Client: How does an antibody grip a helical surface where acidic side chains surround small hydrophobic patches? My target is a DUF3077 domain-containing protein from Pseudomonas.

Target: MFTVKPDIKIEDALVLASEYLSCAAATAYETADNSTLEFRPLARSVVHQIEAARALVEASVAKLEEKYKAP

Starting Fv: VH: EVQLVESGGGLVQPGGSLRLSCAASEFTDSPYSMSWVRQAPGKGLEWVSVILAIEYTNYADSVKGRFTISRDSSKNTLYLQMNSLRAEDTAVYYCARATYFFILEYWGQGTLVTVSS VL: DIQMTQPPSPLFASVGDRVTITCRASQSISNKLAWYQQKPGKAPKLLIYKASSLQSGVPSRFSGSGSETEFTLTISSLQPDDFATYYCQQHLRIKFTFGQGTKVEIK

In silico complex, binder last:
């Protein structure tokens, strides 16, 4: 069972989300490699969507780091 | 700065077991992942295992089923249980910590494991 | 698994040279490539991540470029401290794989 702590820091939540996305991508990548030709494009679409979400999460962490360093 | 110190290396016979430890000098509430990376004498770096902040673990194919990574967060200590050791497991074993995006930002000094008759 | 390939070692160079080290991935890794420097008897040190982002405290003569499958680490003017072995590592997907390393030696 997954529960988000109410007082979690934004940076920590994004790091954990990135870890979940990385695990999901690993699973989806394996699934795509073991899919039949008919279903492989769908499985690869899932990989692409997960990786896109991860990229947005990582960019968000970078933006927060810039905010804390800005004068 | 985080300091990582490995221990538990030594000489062991093929088929034997060894447990490596990696102690961190500072506690952090922030999530991080830890990896073991090894380097055989005169050879390059080989990633061995990872444990994520969400407690997911994974292993290089060469060690899967023989090695177990674990962590005791209350002691700031990472472990690698190595079973059924082979001569090709001979290497310096580094622990490393990744804070963002699985880049290995902090490294220990390494501990030598020698598997020999 | 994603295989990382670096050119054969060693690469001979003189102080002041522009040194270029390449790294190829067996499949696209976007920009998720890190470079590490290792000197004998020492642990590796992170230089660059996300292909081109310079780690804090790393001299500006180090730079990285590339994306997808072809990546380059460049030392604009080699210094005595830069004779070392350089490893690339993909940080996109578990299992995180390294290249075999490229040793930069004095000519």

Consultant: It has to cover those patches while giving nearby charges polar partners. All binding effects described here, like the structures, are computed predictions and not laboratory measurements.

Numbering runs sequentially along each chain. Binder residues are marked heavy-chain or light-chain; all others belong to the target. Each variant is made from the parent, the best design so far.

Client: What does heavy-chain Y32D + F101Y do? The original tyrosine grazes Glu19, and the phenylalanine rests against Glu58 and Val61.

Consultant: It is predicted to destabilize the complex. The binder sits differently, with the new tyrosine on Cys23 and the aspartate lacking a steady partner. Either the hydroxyl or the added negative charge may suit the original arrangement poorly.

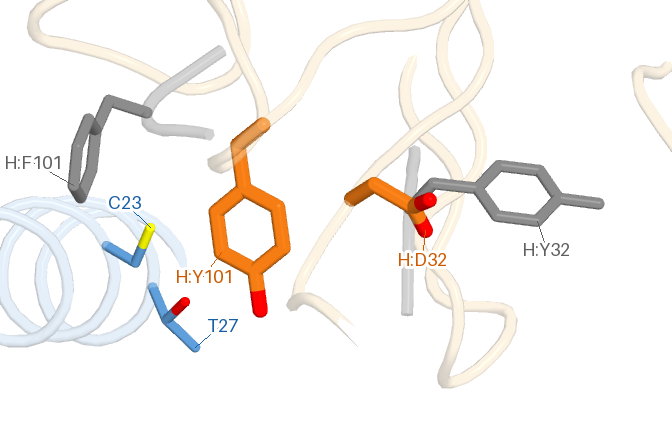
Heavy-chain Y32D + F101Y near Cys23 and Thr27, with the parent overlaid on the new pose, old side chains gray, new ones orange and target residues blue. Each close-up shows one of several predicted models, with close polar atoms joined by dashes; a bond that most other predictions lack is treated as absent in the text.

Client: And heavy-chain S30D + light-chain L92V? The serine brushes Lys9 and Asp12; the leucine has a backbone hydrogen bond to Arg54.

Consultant: That is computed to be strongly unfavorable, and no reliable pose emerges. Aspartate might repel Asp12, or branched valine might disturb the backbone bond.

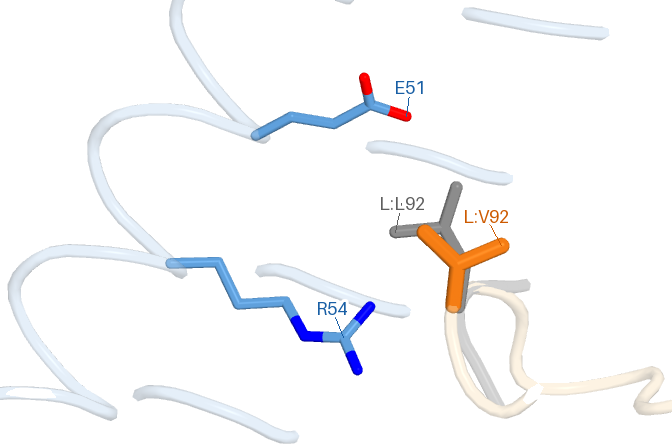
Light-chain L92V overlaid on the parent's pose, with Glu51 and Arg54.

Client: In heavy-chain P31W + light-chain K32N, the proline starts against Asp12, Val15 and Leu16, and the lysine salt-bridges Glu58. What follows?

Consultant: The pair is predicted to destabilize the complex. Tryptophan keeps only Asp12, and asparagine hardly reaches Glu58, although light-chain Lys50 takes over the bridge. Compact proline may fit the hydrophobic patch better.

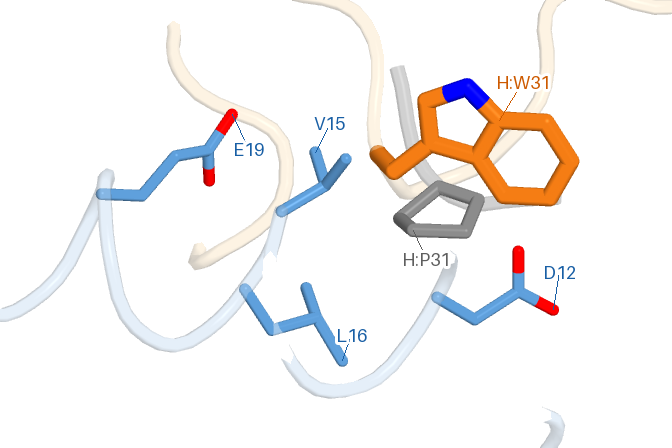
Heavy-chain P31W with Asp12, Val15, Leu16 and Glu19.

Client: What about heavy-chain L52V + Y56F? The leucine lies against Glu19, the tyrosine against Cys23.

Consultant: The computed effect is very unfavorable, leaving the binder without a confident placement. The leucine's reach or the tyrosine's hydroxyl may matter.

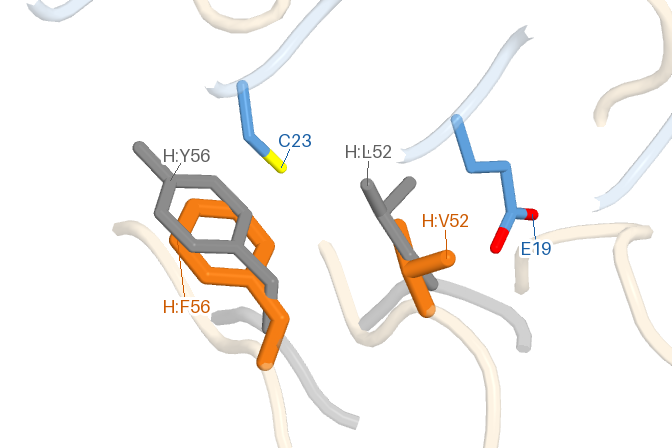
Heavy-chain L52V + Y56F overlaid on the parent's pose, with Glu19 and Cys23.

Client: And heavy-chain S30R + Y100K? The serine skims Lys9 and Asp12; the tyrosine contacts Val15, Val61 and Glu65, hydrogen-bonding to that glutamate.

Consultant: This is predicted to stabilize the complex and becomes the parent. Arginine salt-bridges Asp12 despite nearby Lys9, while the new lysine bridges Glu65 and keeps Val15. Heavy-chain Ile54 also gains Leu16. Charge pairing probably helps, though neither mutation can be credited alone.

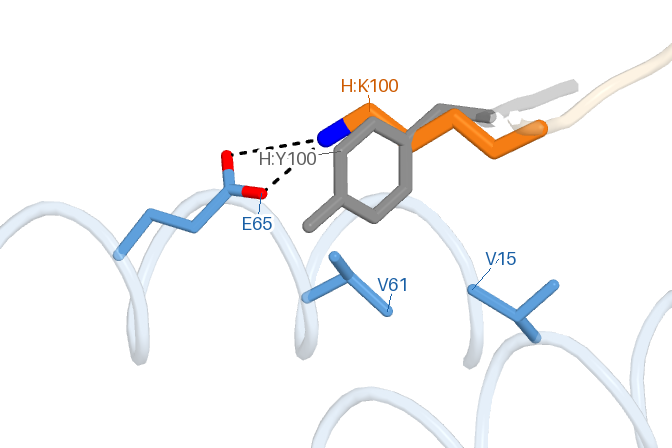
Heavy-chain Y100K with Val15, Val61 and Glu65.

Client: How does heavy-chain P31Y + F101Q fare? Proline covers Asp12, Val15 and Leu16; phenylalanine now touches Val15, Ser18, Glu58 and Val61.

Consultant: It is predicted to destabilize the complex greatly. No dependable pose remains, plausibly because two hydrophobic contacts are disturbed together.

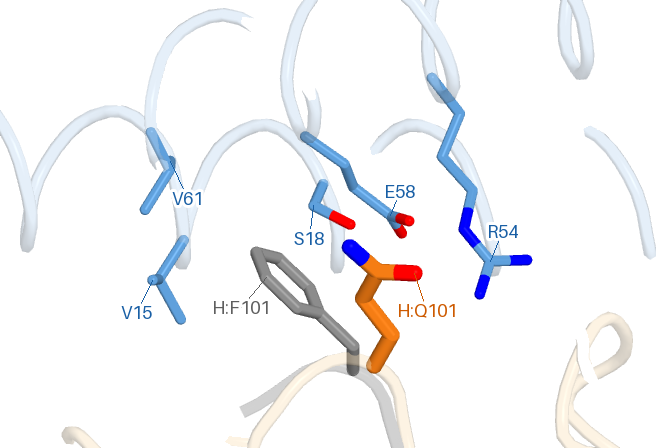
Heavy-chain F101Q overlaid on the parent's pose, with Val15, Ser18, Arg54, Glu58 and Val61.

Client: Consider heavy-chain R30Y + light-chain I94T. The arginine pairs with Asp12, and the isoleucine grazes Ser22 and Ala26.

Consultant: That is computed to be unfavorable. Tyrosine only brushes Asp12, while threonine keeps the same faint contacts, so the lost salt bridge is the likelier cause.

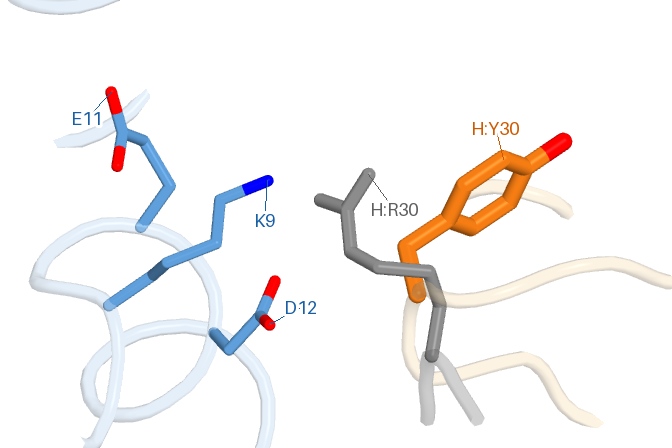
Heavy-chain R30Y with Lys9, Glu11 and Asp12.

Client: And heavy-chain S33N + light-chain K32T? The serine scarcely meets Glu19; the lysine bridges Glu58.

Consultant: Together they are predicted to destabilize the complex severely, with no trustworthy pose. Threonine cannot supply that bridge, and asparagine may crowd its surroundings.

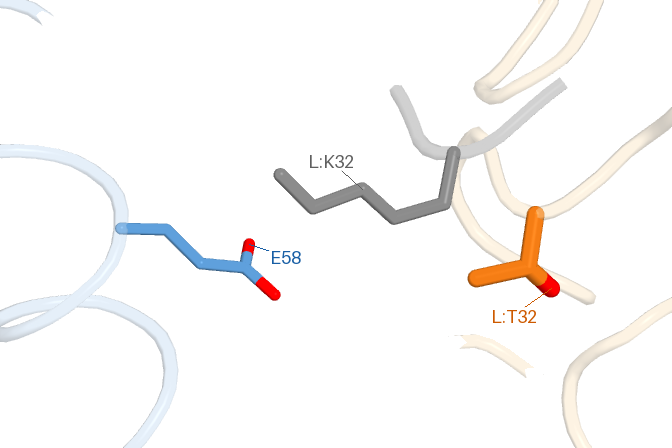
Light-chain K32T with Glu58.

Client: What of heavy-chain Y32I + F101Q? Tyrosine brushes Glu19, and phenylalanine spans Val15, Ser18, Glu58 and Val61.

Consultant: The result is computed to be unfavorable. Isoleucine has no lasting contact, glutamine retains only Glu58, and light-chain His91 loses its backbone bond to Arg54. A polar amide seems a poor cover for the valines.

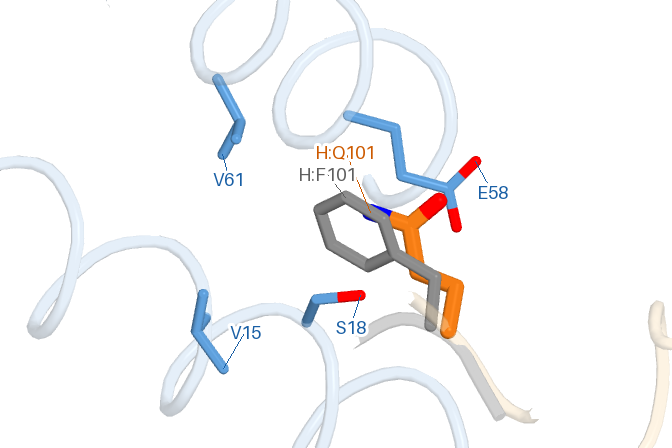
Heavy-chain F101Q with Val15, Ser18, Glu58 and Val61.

Client: Heavy-chain F101H + light-chain H91N replaces that same phenylalanine and the histidine whose backbone bonds to Arg54. What happens?

Consultant: It is predicted to destabilize the complex. Asparagine preserves the backbone bond, but the new histidine touches only Glu58, which suggests lost hydrophobic packing.

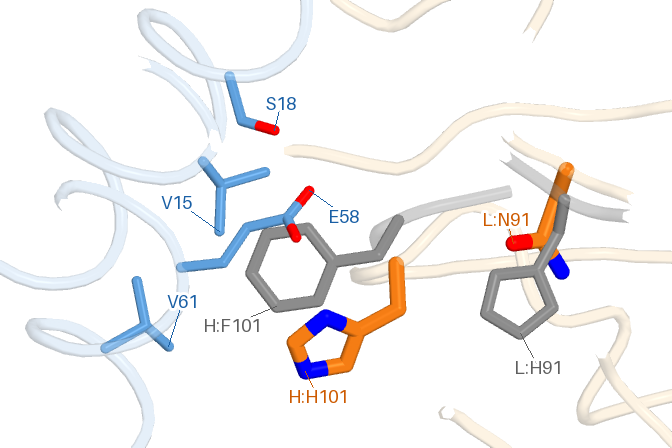
Heavy-chain F101H + light-chain H91N with Val15, Ser18, Glu58 and Val61.

Client: And heavy-chain S33N + light-chain L92T? Serine skims Glu19; leucine rests on Glu51 and bonds through its backbone to Arg54.

Consultant: This is computed to be highly unfavorable, and the pose is unresolved. Both variants with heavy-chain S33N behave this way, which casts suspicion on it without isolating it.

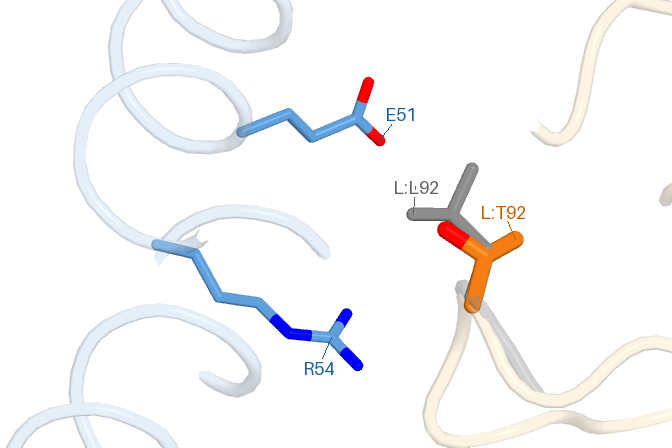
Light-chain L92T overlaid on the parent's pose, with Glu51 and Arg54.

Client: How about heavy-chain Y56F + F101M? Tyrosine meets Cys23; phenylalanine meets Val15, Ser18, Glu58 and Val61.

Consultant: The combination is predicted to destabilize the complex. Both replacements keep those partners, so the contacts do not explain the result.

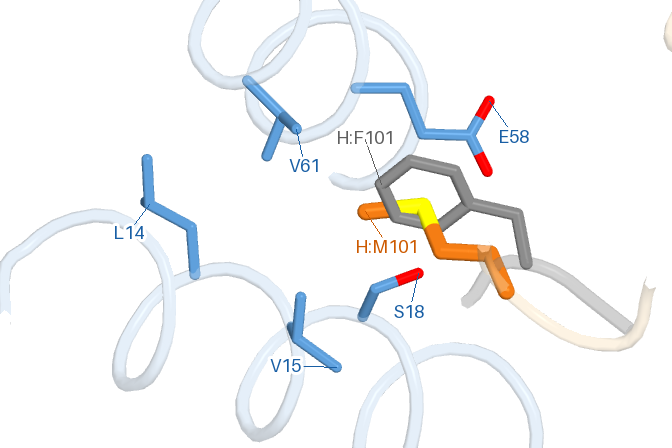
Heavy-chain F101M with Leu14, Val15, Ser18, Glu58 and Val61.

Client: And heavy-chain Y56G + F101Y, starting from those same contacts?

Consultant: That is computed to be strongly unfavorable, with no convincing pose. Glycine removes the ring beside Cys23 and may loosen the loop, while the added hydroxyl may be hard to bury.

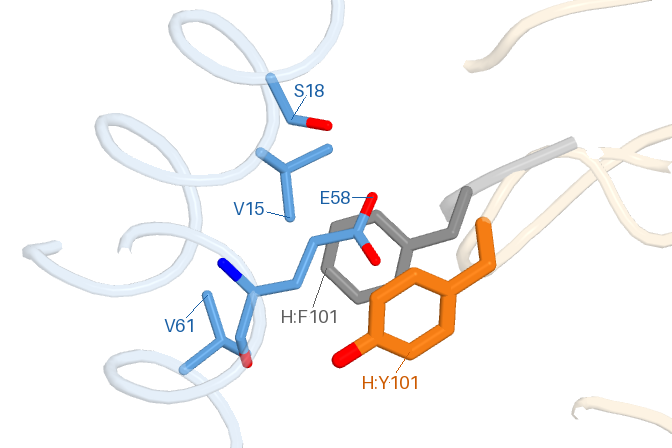
Heavy-chain F101Y overlaid on the parent's pose, with Val15, Ser18, Glu58 and Val61.

Client: What does heavy-chain R30H + light-chain L92Y do? Arginine bridges Asp12 near Lys9; leucine touches Glu51 and bonds to Arg54.

Consultant: It is computed to be about neutral, so the parent stays. Histidine hydrogen-bonds to Asp12, tyrosine adds a hydrogen bond to Glu51 while keeping the backbone bond, and heavy-chain Phe102 gains Glu19. These may offset the lost bridge.

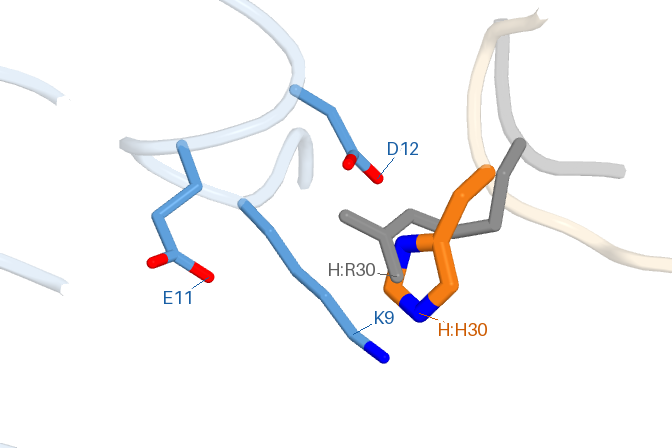
Heavy-chain R30H with Lys9, Glu11 and Asp12.

Client: And heavy-chain R30Y + F101P? These replace the Asp12 bridge and the ring over Val15, Ser18, Glu58 and Val61.

Consultant: They are predicted to destabilize the complex sharply, and placement becomes uncertain. Proline may distort the loop, compounding the loss of charge and ring.

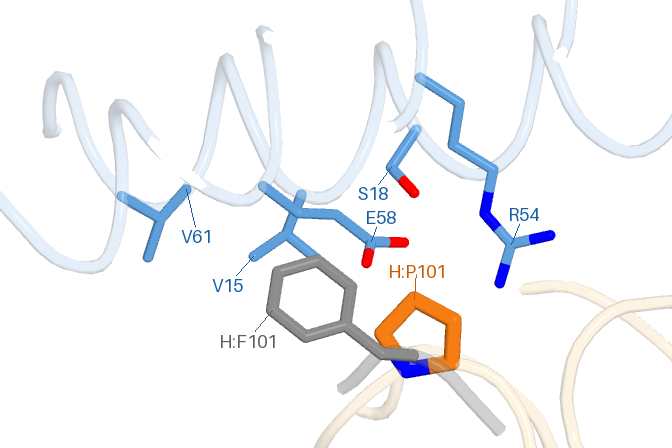
Heavy-chain F101P overlaid on the parent's pose, with Val15, Ser18, Arg54, Glu58 and Val61.

Client: Consider heavy-chain Y32M + light-chain R93I. The tyrosine grazes Glu19; the arginine lies against Tyr29 and bridges Glu51.

Consultant: The computed effect is unfavorable. Neither replacement holds a steady contact, and heavy-chain Ile54 loses Leu16. Losing the arginine's packing and charge probably matters most.

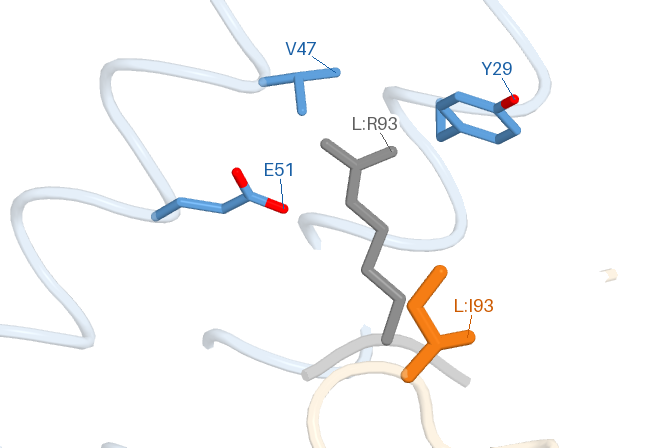
Light-chain R93I with Tyr29, Val47 and Glu51.

Client: What about heavy-chain F102H + light-chain K32Y? Phenylalanine sits against Ser22 and Arg54; lysine bridges Glu58.

Consultant: This is computed to be favorable and becomes the parent. Histidine hydrogen-bonds to Ser22, tyrosine lies against Arg54 and hydrogen-bonds to Glu58, and light-chain Lys50 supplies the bridge. Heavy-chain Ile54 trades Leu16 for Cys23, heavy-chain Lys100 adds packing against Glu65, and heavy-chain Phe101 loses Ser18 and Val61. The mutations may cooperate, one ring taking over Arg54 as the other satisfies Ser22.

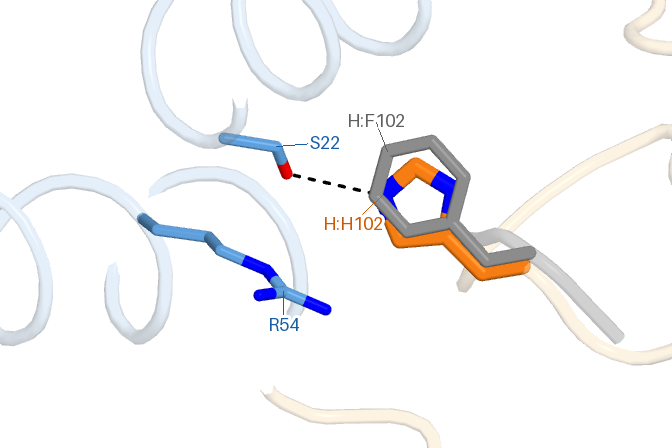
Heavy-chain F102H with Ser22 and Arg54.

Client: And heavy-chain L52V + light-chain I94T? Leucine contacts Glu19; isoleucine brushes Ser22 and Ala26.

Consultant: The pair is predicted to destabilize the complex greatly. Valine touches Glu19 and Cys23, threonine settles on Ala26, and light-chain Tyr32 adds packing against Glu58. However, heavy-chain Ile54 loses its backbone bond to Glu19, and heavy-chain Arg30 no longer packs against Asp12 or sits near Lys9. The lost hydrogen bond may outweigh the added packing.

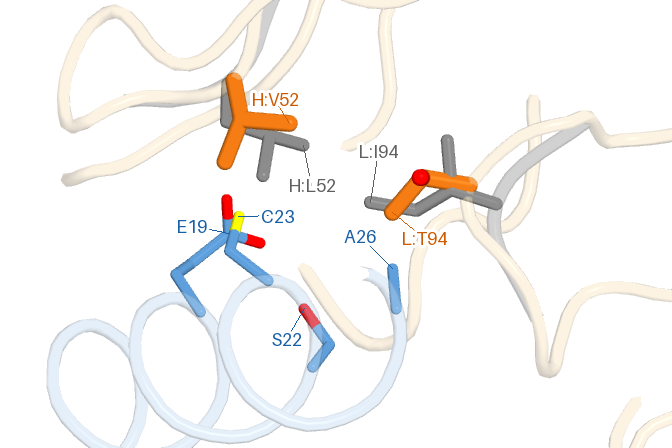
Heavy-chain L52V + light-chain I94T with Glu19, Ser22, Cys23 and Ala26.

Client: Which design comes out best overall?

Consultant: The one carrying heavy-chain S30R + Y100K + F102H and light-chain K32Y. These are predicted to stabilize the complex relative to the start, with moderate confidence in the interface.

Final Fv: VH: EVQLVESGGGLVQPGGSLRLSCAASEFTDRPYSMSWVRQAPGKGLEWVSVILAIEYTNYADSVKGRFTISRDSSKNTLYLQMNSLRAEDTAVYYCARATKFHILEYWGQGTLVTVSS VL: DIQMTQPPSPLFASVGDRVTITCRASQSISNYLAWYQQKPGKAPKLLIYKASSLQSGVPSRFSGSGSETEFTLTISSLQPDDFATYYCQQHLRIKFTFGQGTKVEIK

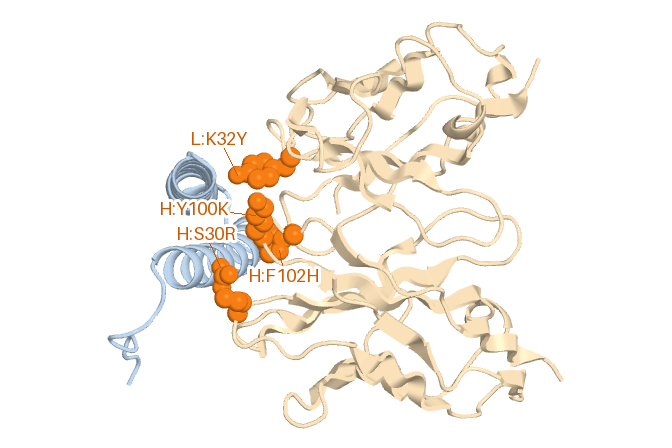
The whole final complex, with the target pale blue, the binder pale orange and side chains that differ from the start as orange spheres.

Client: So what does this target want from a binder?

Consultant: The predictions favor partners for its acids: heavy-chain Arg30 for Asp12, heavy-chain Lys100 for Glu65, light-chain Arg93 for Glu51, and light-chain Tyr32 and Lys50 for Glu58. They also favor heavy-chain His102 bonding to Ser22, and backbone bonds from heavy-chain Ala53 and Ile54 to Glu19 and from light-chain His91 and Leu92 to Arg54.

For packing, they favor compact heavy-chain Pro31, aliphatic heavy-chain Leu52, and aromatic heavy-chain Tyr56 and Phe101. Because mutations come in pairs, individual preferences remain inferences. Still, the predictions argue against replacing those packing residues, enlarging heavy-chain Ser33, putting valine or threonine at light-chain position 92, or removing a salt bridge without supplying another polar partner.